The binder covers a surface of the target where beta strands lie beside a helix and the loop that follows it, with a second, tyrosine-bearing loop nearby. The target is a 3H domain-containing protein from Bacillota, and the binder is a nanobody (VHH).

Target sequence: MSMSAAQARRQAVAQALEEAVEPVSAAALAERFSVSRQIIVGDVALLRAGGTDILATPRGYLLGGRGGGVERTVACVHAPEEMERELNAIVDAGGEVVDVIVEHPVYGQLTGLLGVRSRYDVAEFVRRVEEHGARPLSALTGGIHLHTVRCPDEKTFRRVRKSLEAENFLLNM

Starting binder sequence: QLQLVESGGGLVQAGGSMRLSCAASRNIDSNLMGWHRQAPGKQRELVAKIEGGSTDYADSVKGRFTISRDNTKNTVYLQMNSLKVEDTAVYYCAAIDLDLLGFYWGQGTQVTVSS

The two are predicted to dock like this:
């Protein structure tokens, strides 16, 4: 009959995002609802799993279609030396690469923010990685990784997927 | 560039103890650190990780191995107790750098457990 306190809070989080005209940070929601940031992250995850179209941006959360854009996850696979080509395939098609997610059986989920929107951003990132001599995280899982891609519209995202498919970077599952 | 150098390996009798060290060439306070091992003909496997004060272990070493760090020395340790012959492997230190979306390996140190 009645909702749990957690369910009621999750509905209030969804309502706050519906009313917002700008992204709302996890920190701002945590303060508003007097809970930890971790609880807000969990609430958003459950809302997304339930079908609510919530976009995670570097500035916070917003509802899809209300904030003027789409955010989608793609599963990719490639050799480490192909990282620049993969990132360029996305940005050249008009996508922003928000992050890299590697799911490791023991390390767990490793997520790194990237935020590249252009060949210049990609080149700067690749140069920094090369300068420091680090190996790509995806090498820990045989090249398999996820990206969150942000696009201005669905047409652009279809172009991004097509570009990745043409280069054989998409993981077919 | 981050350099990782493992030390402390060698020959030990089953049931014995050994401590491995991984010295980093720079500050590792913000890194997720791990110890991996690779037995001959086997794939490399993670046995222990430490991130800040949080630790976790593979089931095969839980209760026997302890990972720790001394940030003043830029060093990570693996205390290995109750060693078994199946713990024989080359042990590698790893450092995860999420800002670079990457990681580093050390050169490895051999641990041989004899019966």

All structures and binding outcomes here are computational predictions, and none has been measured. Residues are numbered sequentially along each chain, without an antibody numbering scheme.

At the start, the binder's L32, H36, L46, K49 and I96 surround target Y107, while CDR3 residues L100 to Y104 lie across the strands and the stretch from target F125 to L140. This design is the first running best.

## Mutant 1

What does K49Y+Y57A, a pair of CDR2 mutations, do to the starting design?

Result: The pair is predicted to strengthen binding, and both mutations are carried forward. Binder K49 hydrogen-bonds to the backbone of target V106 and Y107, whereas Y49 rests against those residues, plausibly a good match for their largely nonpolar side chains. Binder I96 also shifts from target L137 to L140. Position 57 has no lasting target contact in either form, but this mutant alone cannot divide the credit.

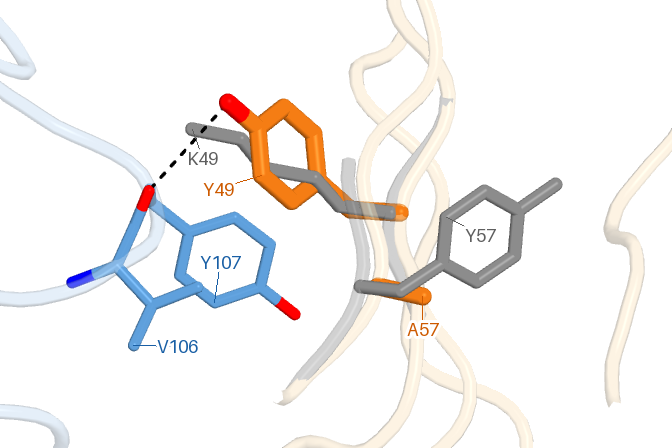
K49Y+Y57A near target V106 and Y107, with the old binder overlaid on the new pose, old side chains in gray, new ones in orange and target residues in blue. Dashes in these pictures mark polar contacts in a single prediction; the text goes by what most predictions agree on, which may be fewer bonds.

## Mutant 2

How does G102I, which adds a branched side chain to CDR3, fare?

Result: It scores below the running best. Binder G102 only grazes target A134 to L137, while I102 meets V129, H132, A134 and R135. Binder L98 gains target L137, but binder L100, Y104 and W105 lose target A134, G133 and R135, respectively. Isoleucine may win its contacts at its neighbours' expense.

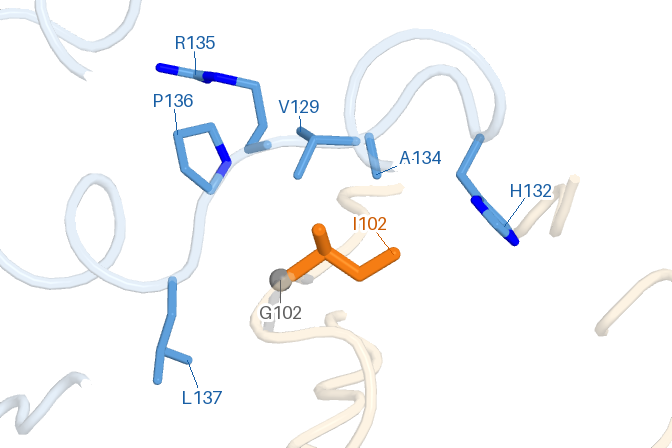
G102I beside target V129, H132, A134 and R135, with the old binder overlaid on the new pose.

## Mutant 3

Does restricting the CDR1 backbone with S30P matter?

Result: The mutation is predicted to be harmless, and the running best keeps S30. Neither serine nor proline makes a steady contact with the target.

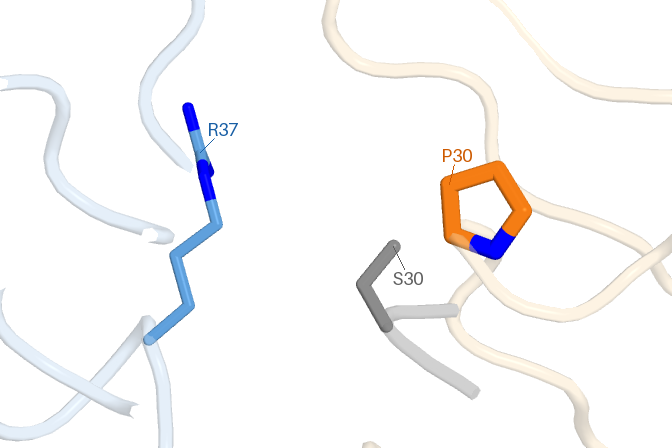
S30P shown with target R37.

## Mutant 4

What happens when L100Y puts an aromatic ring in CDR3?

Result: The mutant is a poorer predicted binder. Binder L100 lies against target R128, H132 and A134, while Y100 keeps only H132, to which it also hydrogen-bonds. That bond apparently does not repay the loss of leucine's broader fit.

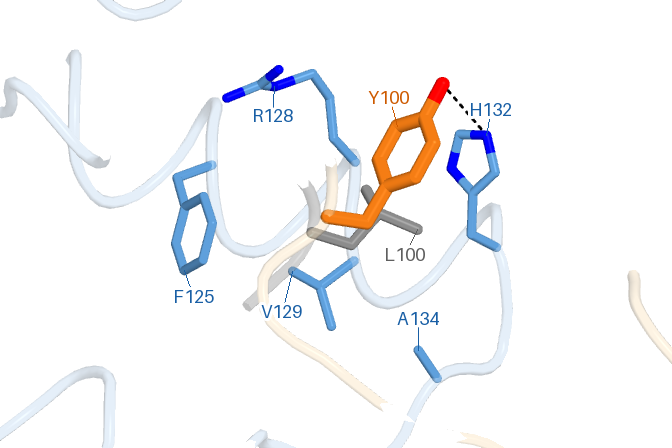
L100Y beside target R128, V129, H132 and A134.

## Mutant 5

What is the effect of shortening a CDR3 side chain with L101A?

Result: It scores above the running best and takes its place. Binder A101 gives up leucine's contacts with target V100 and L114, but keeps G112, F125 and the backbone hydrogen bond with L137. Binder L98 gains target L137, while binder L100 and W105 lose target A134 and R135. The contacts alone do not explain the gain, though leucine may crowd a site where the backbones must come close.

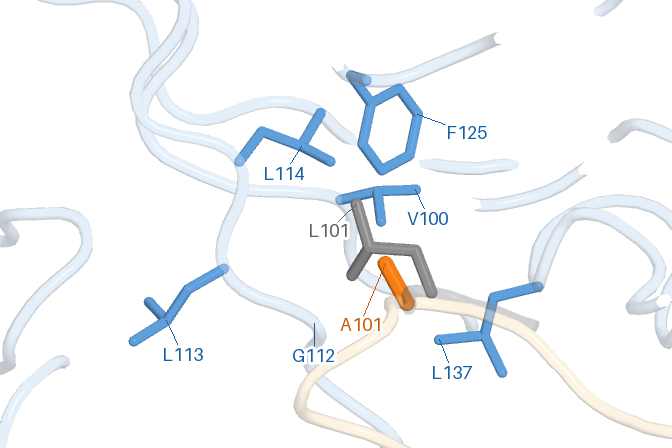
L101A among target V100, G112, L114, F125 and L137.

## Mutant 6

How does F103S, a small polar replacement in CDR3, compare?

Result: It is predicted to weaken binding. The backbone hydrogen bond with target R135 survives, but the ring's contacts with R135, P136, A139 and L140 disappear. Binder W105 regains target R135, which seems too little to make up for uncovering this mostly hydrophobic patch.

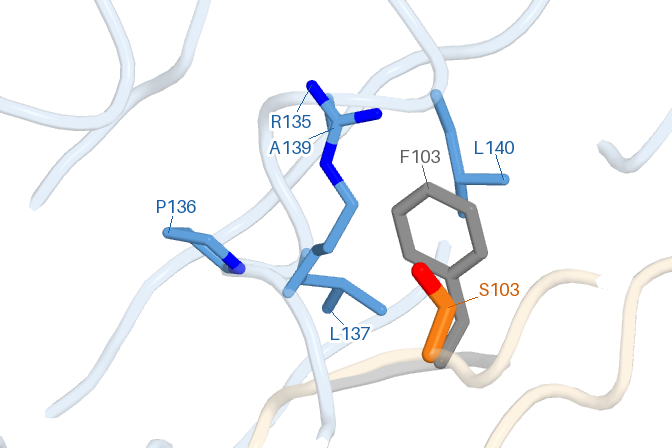
F103S beside target R135, P136, A139 and L140.

## Mutant 7

What follows from L100V+A101E, at adjacent CDR3 positions?

Result: The mutant scores far below the running best. Beforehand, binder L100 touches target R128, V129 and H132, and binder A101 sits against target G112 and F125. The mutant cannot be placed reliably, so its contacts are unknown. Burying a charged glutamate in a tight, nonpolar site is a plausible cause, although valine may contribute.

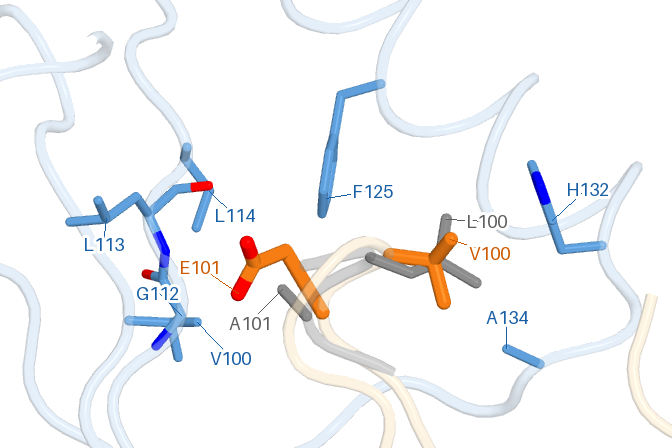
L100V+A101E shown with target G112, L114, F125, H132 and A134.

## Mutant 8

Does moving a side-chain branch with L100I make a difference?

Result: Predicted binding is about the same, and L100 stays. Binder I100 retains target R128 and H132 and loses V129, suggesting some latitude for aliphatic side chains of this size.

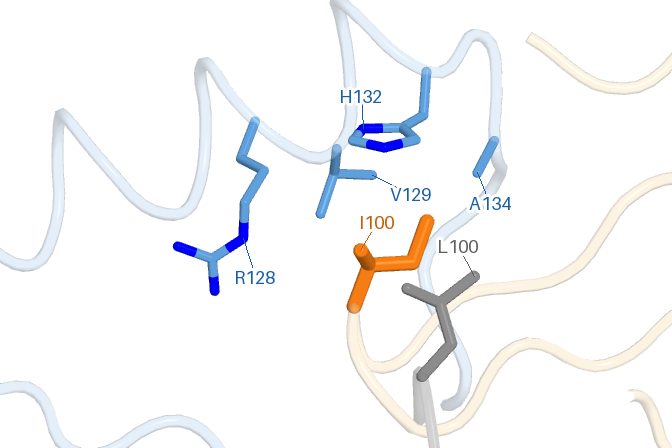
L100I beside target R128, V129 and H132.

## Mutant 9

How does S30Q+D99P, spanning CDR1 and CDR3, perform?

Result: It scores level with the running best, and neither mutation is kept. Binder D99 forms a salt bridge with target R37, which binder S30 also brushes. In the mutant, P99 merely skims target L113 and Q30 has no stable partner. The salt bridge seems to add little, unless the new residues offset its loss.

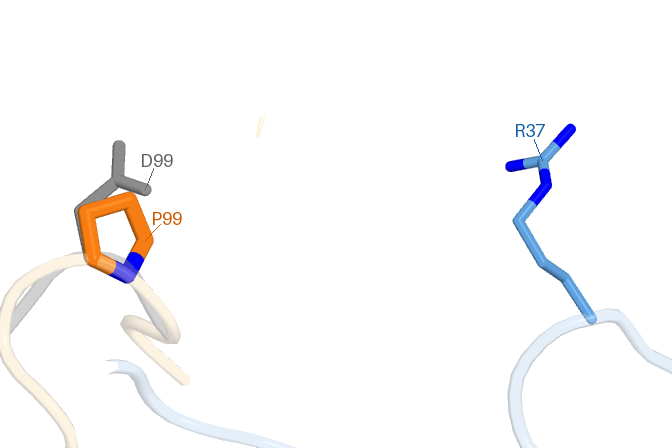
D99P shown with target R37.

## Mutant 10

What comes of G34L+A101L, which places leucines in CDR1 and CDR3?

Result: The pair is predicted to be very harmful. In the running best, binder G34 lies just within reach of target Y107, and binder A101 fits against target G112 and F125. No dependable model of the mutant complex emerges. Crowding at either site could be responsible, and mutant 5 already favors alanine over leucine at 101.

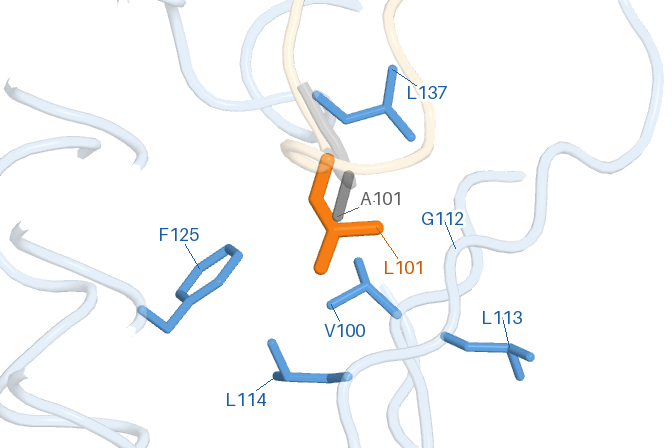
A101L shown with target V100, G112, L114, F125 and L137.

## Mutant 11

What if Y49K returns lysine to CDR2?

Result: The reversal scores below the running best. Binder K49 touches target V106 and Y107, as Y49 does, and adds hydrogen bonds to their backbone. Those bonds may not cover the cost of partly removing a charge from water. This comparison isolates position 49 and supports a contribution from tyrosine in mutant 1.

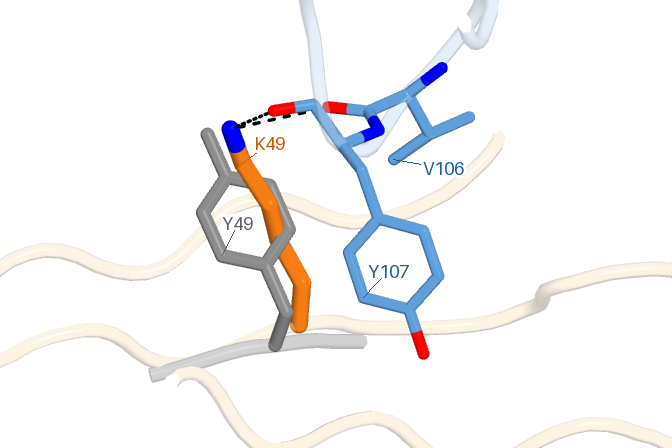
Y49K beside target V106 and Y107.

## Mutant 12

How does the design respond to Y104K, a positive charge at the end of CDR3?

Result: The mutation is predicted to be harmless, but is not adopted. Binder K104 keeps target G133 and A134 and lets go of H132. Elsewhere, binder L98 gains a backbone hydrogen bond with target L113, and binder F103 reaches target L137. The ring at 104 appears dispensable.

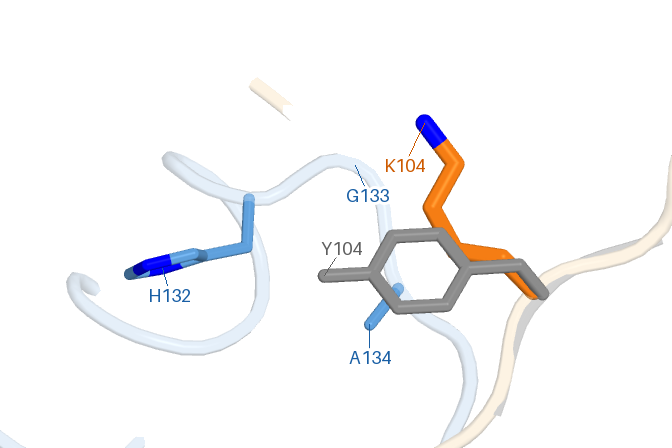
Y104K beside target H132, G133 and A134.

## Mutant 13

What do the CDR3 mutations A101L+F103Y do together?

Result: They make a poorer predicted binder. Binder Y103 keeps phenylalanine's contacts, and L101 again reaches target V100 and L114. Among other shifts, binder D99 gains a backbone hydrogen bond to target R128, while binder L98 and L100 lose target L137 and V129. The decline fits the earlier preference for A101, so the effect of the added hydroxyl remains unresolved.

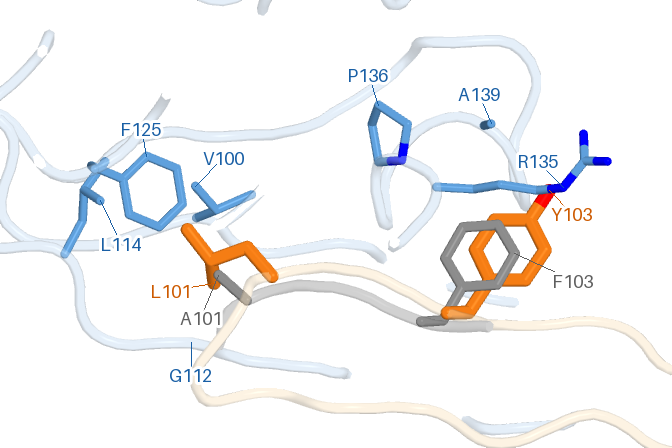
A101L+F103Y among target V100, L114, F125, R135, P136 and A139.

## Mutant 14

Where does Y104I, an aliphatic replacement, rank?

Result: It roughly ties with the running best, which retains Y104. Binder I104 holds target A134 but loses H132 and G133. Binder L98 and F103 make the same gains as in mutant 12, and Q1 hydrogen-bonds to the backbone of target E131. Position 104 seems to accept quite different chemistries.

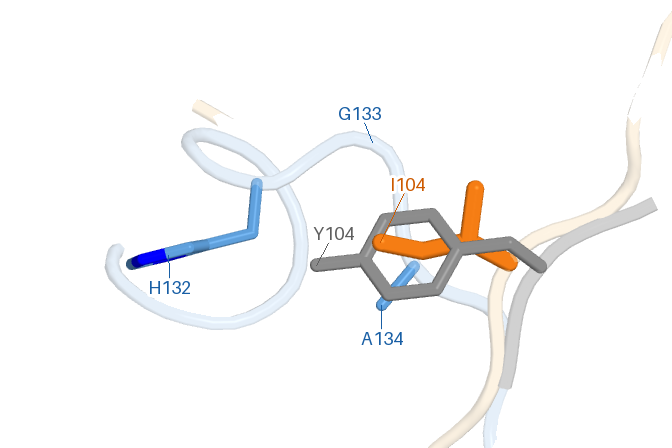
Y104I beside target H132, G133 and A134.

## Mutant 15

What does G102M, a long unbranched side chain in CDR3, bring?

Result: It is predicted to be helpful and joins the running best. Where glycine only skims target R135 to L137, binder M102 lies along target R128, V129, H132 and A134. Binder L100 cedes R128 and V129, and I96 loses target L140. Meanwhile, binder L98 gains target T111 and a backbone hydrogen bond with L113, and binder A101 reaches target L114.

Flexible methionine may fit the helix more easily than isoleucine, which branches next to the backbone. However, mutant 2 also carries L101, so shape may not be the whole difference.

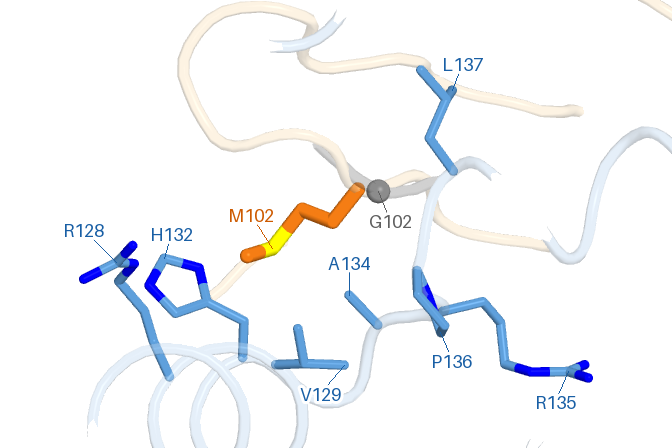
G102M beside target R128, V129, H132 and A134.

## Mutant 16

With M102 in place, what is the effect of A101L?

Result: It is predicted to weaken binding greatly. Binder A101 nestles against target G112, L114 and F125, while the leucine mutant yields no trustworthy arrangement to compare. The penalty is larger than mutant 5 would suggest, perhaps because the loop has less freedom to accommodate leucine once the neighbouring glycine is gone.

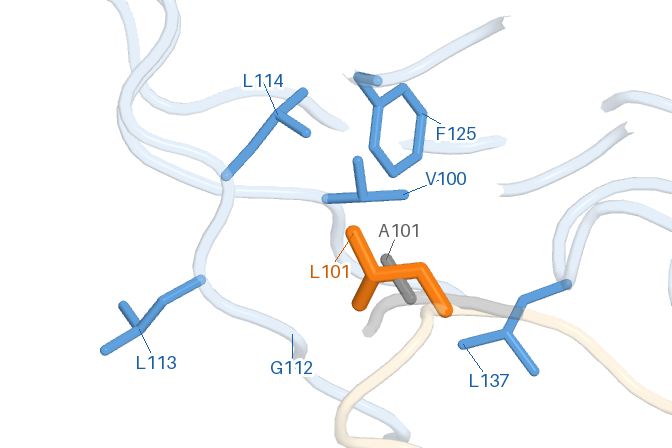
A101L shown with target V100, G112, L114, F125 and L137.

## Mutant 17

How does A101P, with its compact ring, fare at the same site?

Result: It scores below the running best. Binder P101 keeps target G112, L114 and F125 and also touches L113 and L137, but the backbone hydrogen bond with L137 is lost, consistent with proline's lack of an amide hydrogen. Binder L98 also loses target T111 and its backbone bond with L113. Backbone pairing seems to matter more here than added nonpolar contact.

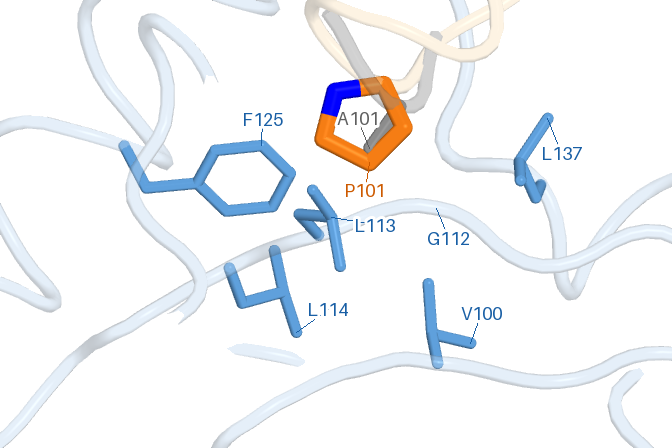
A101P among target G112, L113, L114, F125 and L137, with the old binder overlaid on the new pose.

## Mutant 18

What happens when G34S adds a hydroxyl group to CDR1?

Result: The mutation is predicted to be harmful. Binder G34 scarcely meets target Y107, whereas S34 presses against it and forms a hydrogen bond. Binder H36, however, no longer packs against Y107. Even a small side chain may disturb the seating of this tyrosine, a reading compatible with mutant 10.

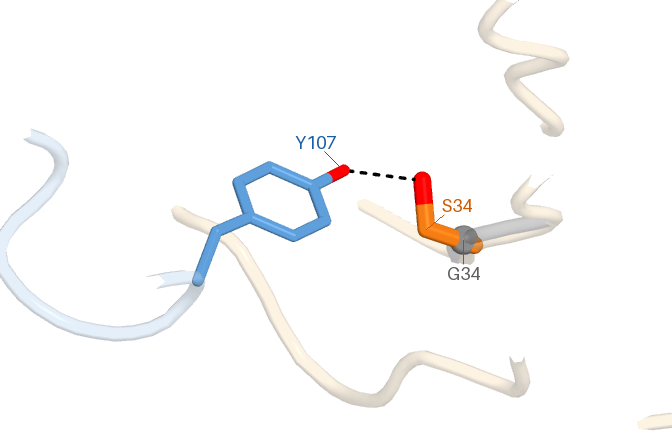
G34S beside target Y107, with the old binder overlaid on the new pose.

## What the predictions favor

The overall best is mutant 15, which carries K49Y+Y57A+L101A+G102M. It is a far better predicted binder than the start, and its interface is modelled with confidence.

Final binder sequence: QLQLVESGGGLVQAGGSMRLSCAASRNIDSNLMGWHRQAPGKQRELVAYIEGGSTDAADSVKGRFTISRDNTKNTVYLQMNSLKVEDTAVYYCAAIDLDLAMFYWGQGTQVTVSS

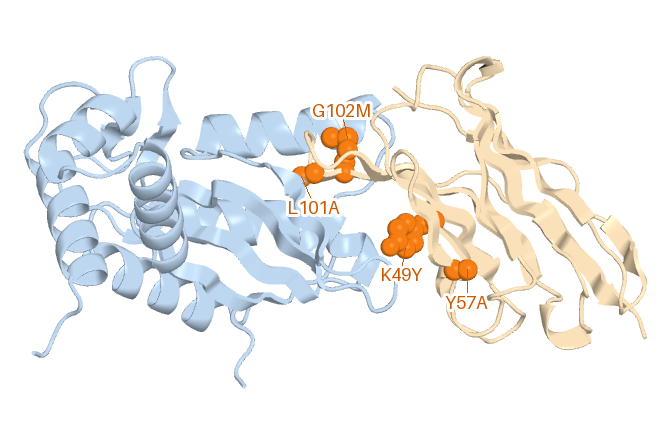
The whole final complex, with the target in pale blue, the binder in pale orange and the side chains that differ from the start as orange spheres.

Around target V106 and Y107, the predictions favor a largely nonpolar cradle, formed by binder L32, H36, L46, Y49 and I96, with H36 hydrogen-bonding to Y107. Tyrosine is preferred to lysine at 49, and glycine at 34 appears to leave the room that the target's ring needs.

Along the strands and helix, the modelled interface rests on CDR3, where binder L98, A101 and F103 pair their backbones with target L113, L137 and R135, respectively. The favored side chains are a small alanine at 101, a flexible, hydrophobic methionine at 102 and an aromatic phenylalanine at 103. Leucine or isoleucine suits 100, while positions 30, 99 and 104 tolerate the replacements tried.

The predictions argue against leucine or proline at binder position 101, and probably against a charge there. They also disfavor tyrosine at 100, serine at 34 or 103, and isoleucine at 102, at least beside L101. On this surface, a new side-chain hydrogen bond is no guarantee of stronger predicted binding, and the favored designs combine an uncrowded fit with intact backbone pairing.